Client: The target is the Importin N-terminal domain of Exportin-2 from Drosophila melanogaster.

Target sequence: AEKLLESTELQQNYPILLLNLIDKAQMDMTTRVAGAIAFKNYIKRNWAAHLDSDGPDRIHESDRNTIKTLIVTLMLH

Starting minibinder sequence: SKARVIEVAWEFLSILENDDEEGKKGFGDKLIDIVANNDEDSEEGDMELVLFFSALITGSREEQIQALRDYISFLKNR

Here is the predicted structure of the unmutated complex.
Amino acid sequence: AEKLLESTELQQNYPILLLNLIDKAQMDMTTRVAGAIAFKNYIKRNWAAHLDSDGPDRIHESDRNTIKTLIVTLMLH
Amino acid sequence: SKARVIEVAWEFLSILENDDEEGKKGFGDKLIDIVANNDEDSEEGDMELVLFFSALITGSREEQIQALRDYISFLKNR
Repeated sequence: AEKLLESTELQQNYPILLLNLIDKAQMDMTTRVAGAIAFKNYIKRNWAAHLDSDGPDRIHESDRNTIKTLIVTLMLH
Repeated sequence: SKARVIEVAWEFLSILENDDEEGKKGFGDKLIDIVANNDEDSEEGDMELVLFFSALITGSREEQIQALRDYISFLKNR
């Protein structure tokens, strides 16, 4: 489970899928809440991790930019 | 830090209340700043953050404003 989660988190677009789960009107509330929890944990674990360690940035650069623009898009529609 | 998170949340709230169209371009940065720099490690704090984040993503302007006020109040009373 830990190994699968770690592999999933490293994949490009993973956080984008989580954001879209939160906004998806046809998903039940339980699934949308689970998406919000996973996104929150992803950001808390990964967003600034490279600043506190010598390891590489765990978040793909295109995802960092897409996350920011998608949040704006979702909030304003 | 908690003080910084509260400051960012007030800026976020001001943008919504004043309909500051230029400021709205920064909502992504502000939300990420709040989530990434949240120091609460309690289950209660994490759930409050999730509720806040969800309301911002899916809510109307009025729901978004209320969510920010509620979250600021939560942080101030900790």

Consultant: All structures and binding outcomes here are computed predictions rather than measurements.

Client: Are the binder edits V50->A and T58->S expected to make it bind the target better?

Consultant: No, predicted binding stays about the same, so the starting design remains the current lead. The smaller A50 rests against target V33 instead of target A36 and I37. Position 58 trades packing against target I22 for a hydrogen bond to target R32, while binder F53 loses target L19 and I22. The gains and losses may cancel.

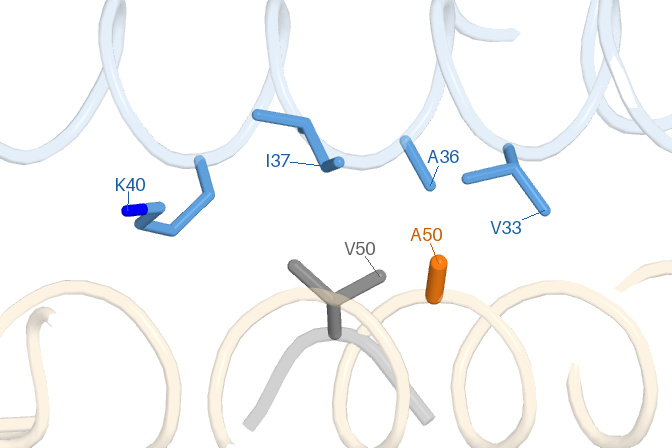
V50->A beside target V33, A36, I37 and K40, with the old side chain gray, the new one orange and target residues blue. Each close-up shows one of several predicted models, with close polar atoms joined by dashes; a bond that most other predictions lack is treated as absent in the text.

Client: Do K24->V and Q64->D cost us anything in binding?

Consultant: Yes, predicted binding falls, and neither edit is kept. V24 still meets target L76 and adds target V72. However, binder Q64 hydrogen-bonds to the backbone of target M75, which D64 only grazes. Aspartate is shorter and lacks glutamine's hydrogen-bond donor, a plausible cause of the decline.

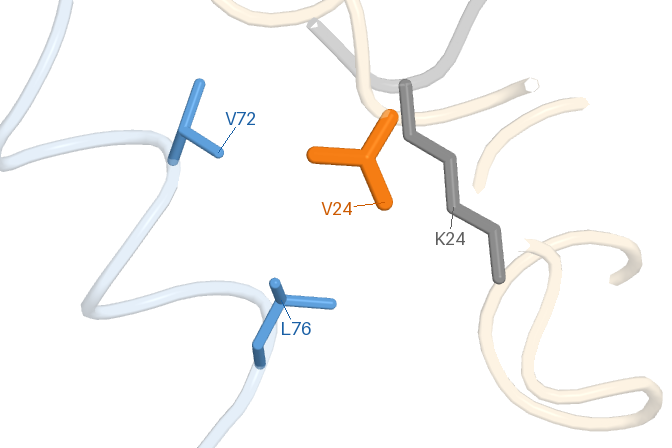
K24->V with target V72 and L76.

Client: Does predicted binding get worse or better with D46->N and S54->V?

Consultant: Better, most likely, and this becomes the current lead. Position 46 exchanges salt bridges with target K40 and K44 for a hydrogen bond to that K44. Binder S54 has no steady partner, whereas V54 brushes target I22, M29, R32, V33 and A36. Valine may suit this largely nonpolar patch, though the step cannot separate the edits.

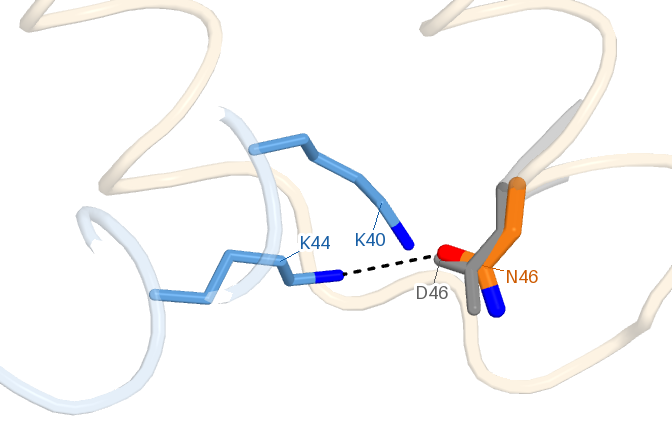
D46->N with target K40 and K44.

Client: How would you classify the effect of K24->M and V35->I on binding?

Consultant: Essentially unchanged in the prediction, so the current lead stays. M24 lies against target L76 as lysine does. I35 retains target K40 and I43 and adds target F39, but binder F27 loses target L76. The extra bulk brings no evident net benefit.

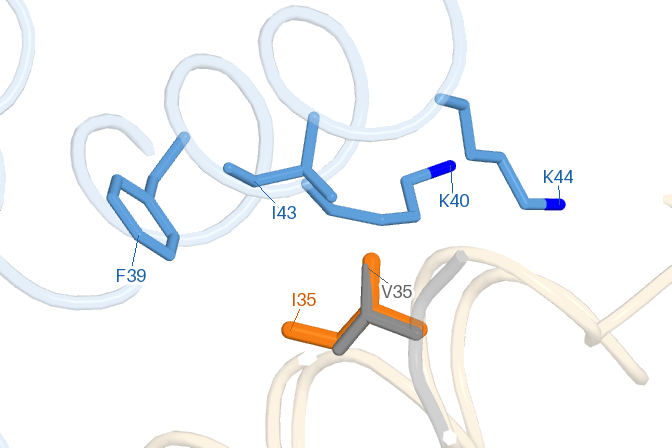
V35->I with target F39, K40, I43 and K44.

Client: Do D29->E and A36->L improve binding?

Consultant: No, computed binding is about level, and both are set aside. Binder L36 settles against target I43 and W47, which alanine hardly reaches. Meanwhile, E29 touches target K68 without aspartate's salt bridge, and binder I32 loses target F39, I43 and I67. Those losses may offset the leucine's packing.

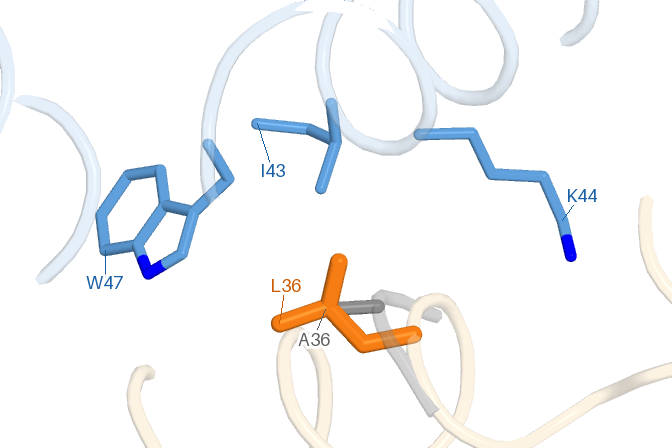
A36->L with target I43, K44 and W47.

Client: Is there a binding cost to K25->L and I32->L?

Consultant: No cost; predicted binding holds, but without a gain the current lead stands. Position 25 only skims target V72 either way. L32 keeps isoleucine's partners, target F39, I43, W47, I67 and I71, and adds target K68. This hydrophobic patch facing binder helix 2 seems to accept either isomer.

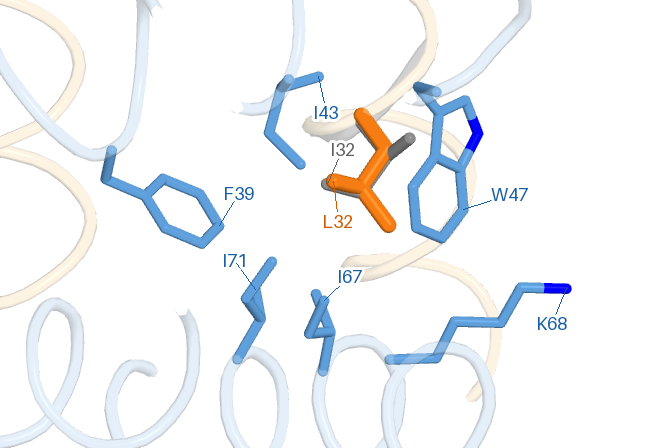
I32->L among target F39, I43, W47, I67, K68 and I71.

Client: Can you tell me whether predicted binding gets worse or better with F12->I and V50->A?

Consultant: Better, most likely, and both edits join the current lead. I12, in helix 1, has less contact with target M75, and A50 keeps target I37 while releasing target A36 and K40. Binder N46 switches its hydrogen bond from target K44 to K40. Target K44 instead gains a backbone hydrogen bond with binder A36 and a salt bridge with binder D39. Smaller side chains may let the binder settle differently, but neither edit is isolated.

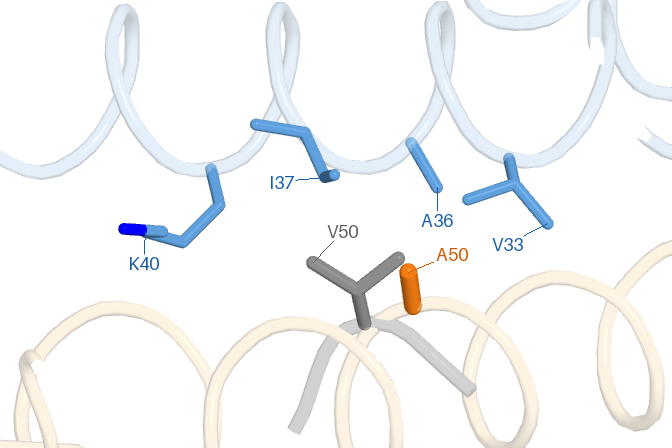
V50->A with target V33, A36, I37 and K40.

Client: Is binding increased, decreased or unchanged by V35->F and G59->S?

Consultant: About unchanged, as modelled, so neither is carried forward. F35 adds target F39 to valine's contacts, while binder I32 loses target F39 and I71. The ring may simply take over packing from its neighbor. Loop position 59 has no stable target contact with either residue.

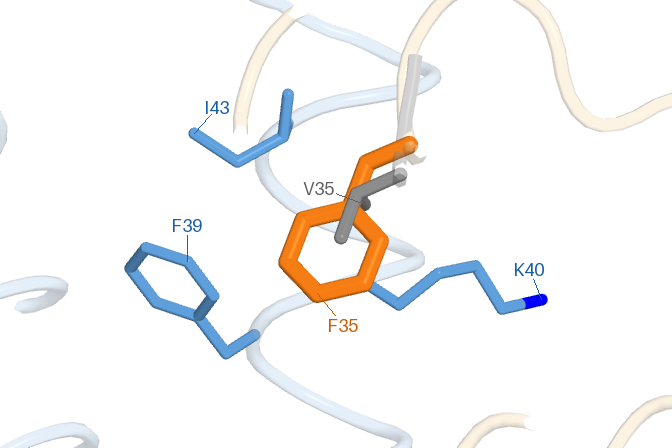
V35->F with target F39, K40 and I43.

Client: Do N38->E and N46->T give tighter predicted binding?

Consultant: No, expected binding is much the same, and the current lead stays. Loop position 38 keeps its backbone hydrogen bond to target K44. T46 leans on target I37 instead of hydrogen-bonding to target K40, and binder D39 loses its salt bridge with target K44. The new packing may compensate.

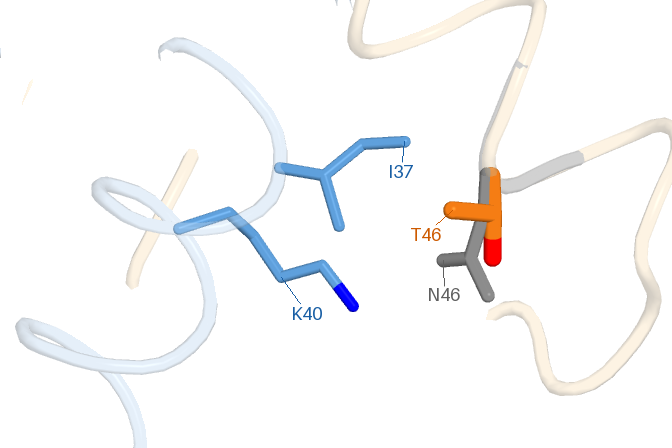
N46->T with target I37 and K40.

Client: Do we give up any binding with N46->E and Q64->L?

Consultant: Yes, predicted binding drops sharply, and the pair is discarded. E46 replaces a hydrogen bond to target K40 with a salt bridge, but L64 cannot make glutamine's hydrogen bond to the target M75 backbone. Binder F27, I32 and A36 also lose contacts. Both aspartate and leucine at 64 accompany a decline, suggesting that this helix 4 bond matters, although each comes with another edit.

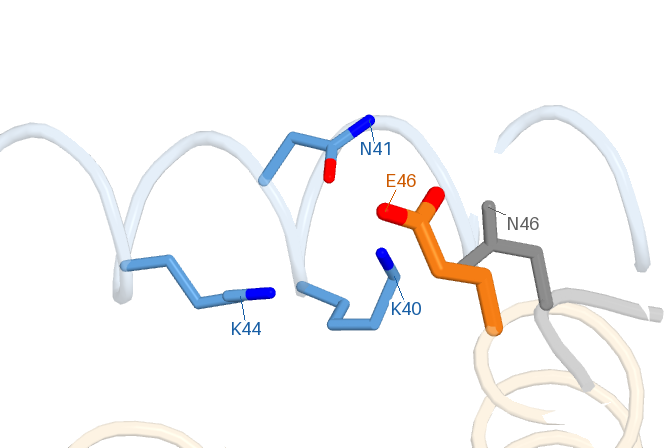
N46->E with target K40, N41 and K44.

Client: Is computed binding worse or better with A36->D and F53->V?

Consultant: Slightly worse, most likely, so we keep the current lead. D36 preserves the backbone bond to target K44, adds packing against target I43 and A48, and hydrogen-bonds to target H50. In helix 3, binder F53 spans target L19, I22, A36 and F39, whereas valine reaches only target A36. Losing the ring's coverage probably outweighs the additions.

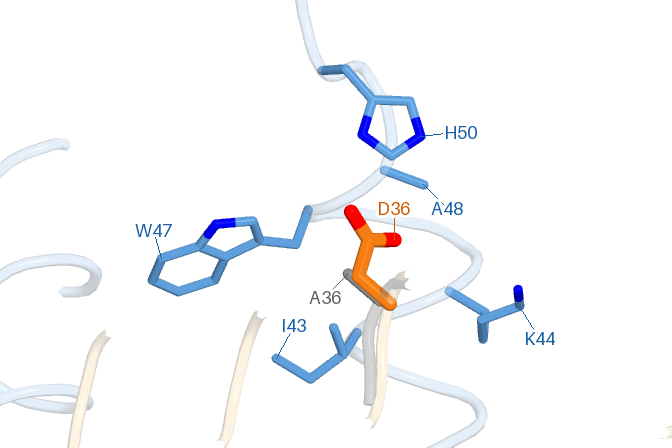
A36->D with target I43, K44, W47, A48 and H50.

Client: Classify the effect of L49->F and T58->S on binding.

Consultant: Slightly increased in the prediction, making this the current lead. F49 lies against target K40 as leucine does, and that lysine gains hydrogen bonds with binder N38 and E40, the latter through backbone. S58 leaves target I22 to touch target D23 and hydrogen-bond to target R32. Either region could contribute, though T58->S brings no net gain in its earlier pairing with V50->A.

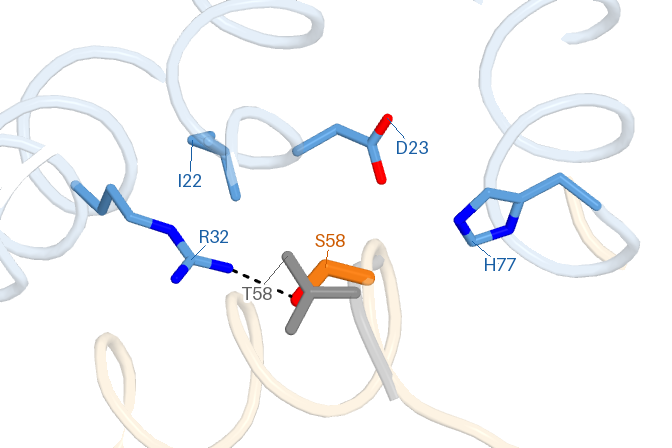
T58->S with target I22, D23, R32 and H77.

Client: Do K25->Y and N37->L strengthen binding?

Consultant: No, modelled binding stays about the same, and neither is adopted. Old and new residues alike only graze the surface: position 25 at target V72, and position 37 at target K44, with leucine also brushing target L51. Both seem peripheral, and a new hydrogen bond between binder D33 and target H50 makes no apparent difference.

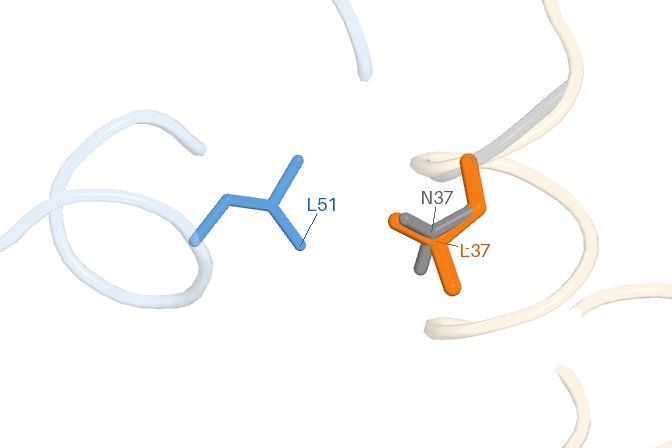
N37->L with target L51.

Client: Do N46->L and A50->V cost us binding?

Consultant: Yes, a large loss is predicted, so the current lead stays. L46 touches target K40 but cannot hydrogen-bond to it, and binder N38 and E40 lose their bonds to that lysine too. V50 adds target A36, while binder M47 loses target V33. Stripping polar partners from the lysine is a plausible cause, though extra bulk at 50 may contribute.

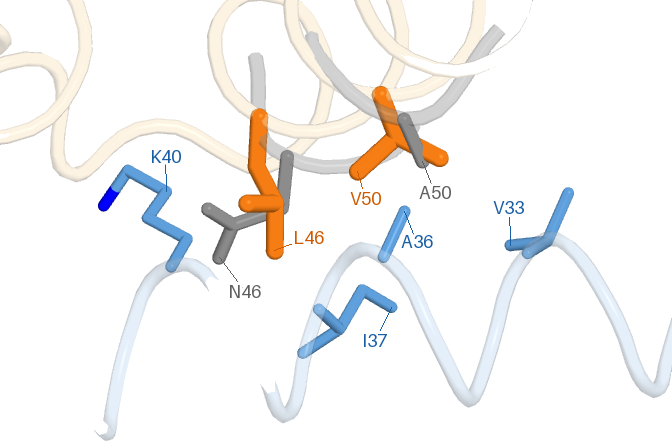
A50->V and N46->L with target V33, A36, I37 and K40.

Client: Which way is binding expected to go with I32->M and V35->Q?

Consultant: Worse, most likely, and both are dropped. M32 holds target I43 and W47 but loses target F39 and I71. Q35 trades target K40 for F39, and binder A36 and N38 lose their backbone bonds to target K44. Flexible methionine and polar glutamine may fit this hydrophobic face less well than branched or aromatic nonpolar side chains.

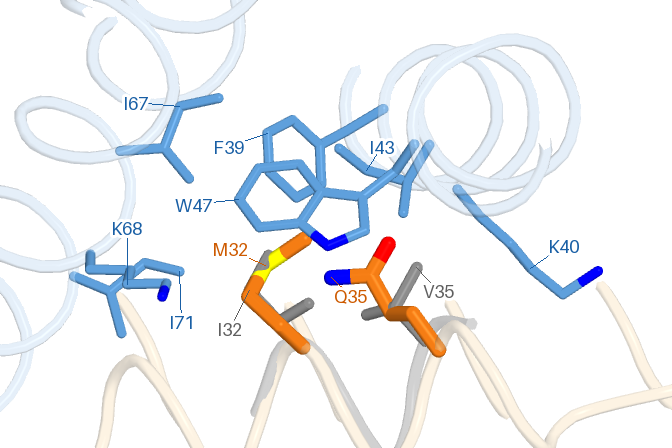
I32->M and V35->Q with target F39, K40, I43, W47, I67, K68 and I71.

Client: Do F27->W and S58->Q leave binding increased, decreased or unchanged?

Consultant: Decreased, by prediction, so neither is kept. W27 adds target V72 to target M75 and L76. Q58 retains the hydrogen bond to target R32 but moves from target D23 to A25. Binder I32 loses target F39 and I43, hinting that the larger residues disturb packing elsewhere.

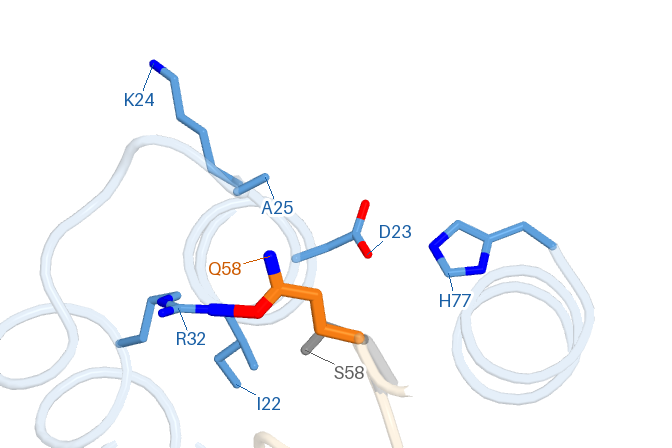
S58->Q with target I22, D23, A25 and R32.

Client: Does the binder do better with D29->E and N38->W?

Consultant: No, it is predicted to bind worse, and the current lead stands. Here E29 keeps the salt bridge with target K68. W38 retains the backbone bond to target K44 but loses asparagine's hydrogen bond to target K40. Binder A36, D39 and E40 also lose polar links to these lysines, so the bulky ring may be unsettling the loop.

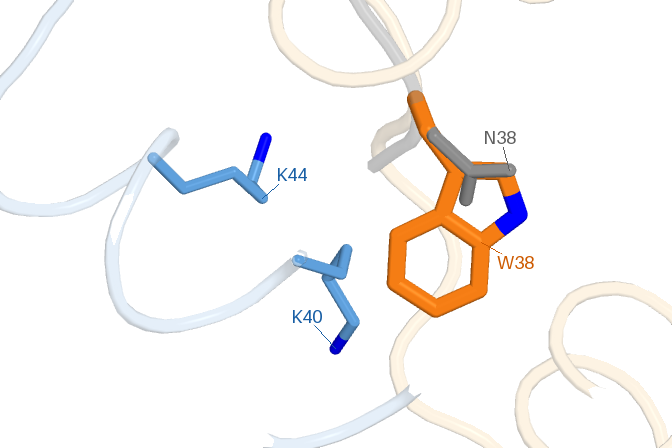
N38->W with target K40 and K44.

Client: Is any binding lost with A36->L and L56->M?

Consultant: No, it gains predicted binding and becomes the current lead. Binder L36 keeps the backbone bond to target K44 and adds packing against target I43 and W47. M56, like leucine, only brushes target M75, while binder I57 gains target L19. The packing at 36 is an attractive explanation, but A36->L gives no net gain alongside D29->E earlier, so the credit belongs to the pair.

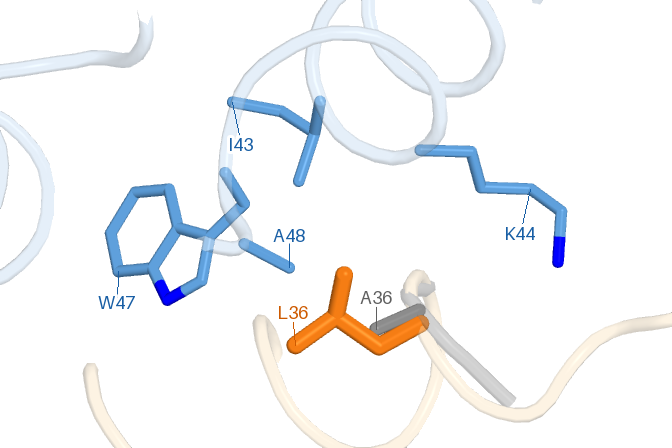
A36->L with target I43, K44, W47 and A48.

Client: Which design ranks best overall?

Consultant: The one carrying F12->I, A36->L, D46->N, L49->F, V50->A, S54->V, L56->M and T58->S. It is predicted to bind far better than the start, with a confidently modelled interface.

Its sequence: SKARVIEVAWEILSILENDDEEGKKGFGDKLIDIVLNNDEDSEEGNMEFALFFVAMISGSREEQIQALRDYISFLKNR

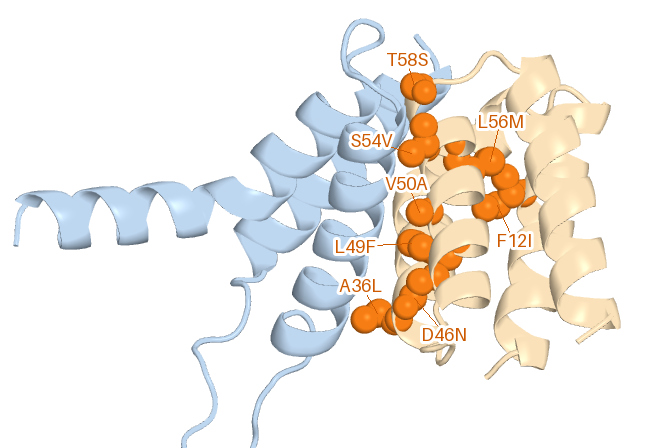
The whole final complex, with the target pale blue, the binder pale orange and side chains that differ from the start as orange spheres.

Client: What does this target want from a binder?

Consultant: The predictions favor broad hydrophobic packing from binder helices 2 and 3. In helix 2, that means isoleucine or leucine at 32, a nonpolar residue at 35 and leucine at 36, together covering target F39, I43, W47 and I71. Binder F27 covers target M75 and L76. In helix 3, they favor aromatic F53 and aliphatic V54 and I57 around target I22, with small A50 beside target V33 and I37.

They also favor polar partners around that core: binder N38, D39, E40 and N46 for target K40 and K44, binder D29 for target K68, binder S58 for target R32, and binder Q64 for the target M75 backbone.

Because the edits come in pairs, the cautions are inferences. The predictions lean against replacing binder Q64, shrinking F53, combining methionine at 32 with glutamine at 35, placing leucine or glutamate at 46, and putting tryptophan at 27 or 38. They tend to favor added packing when the hydrogen bonds around it survive.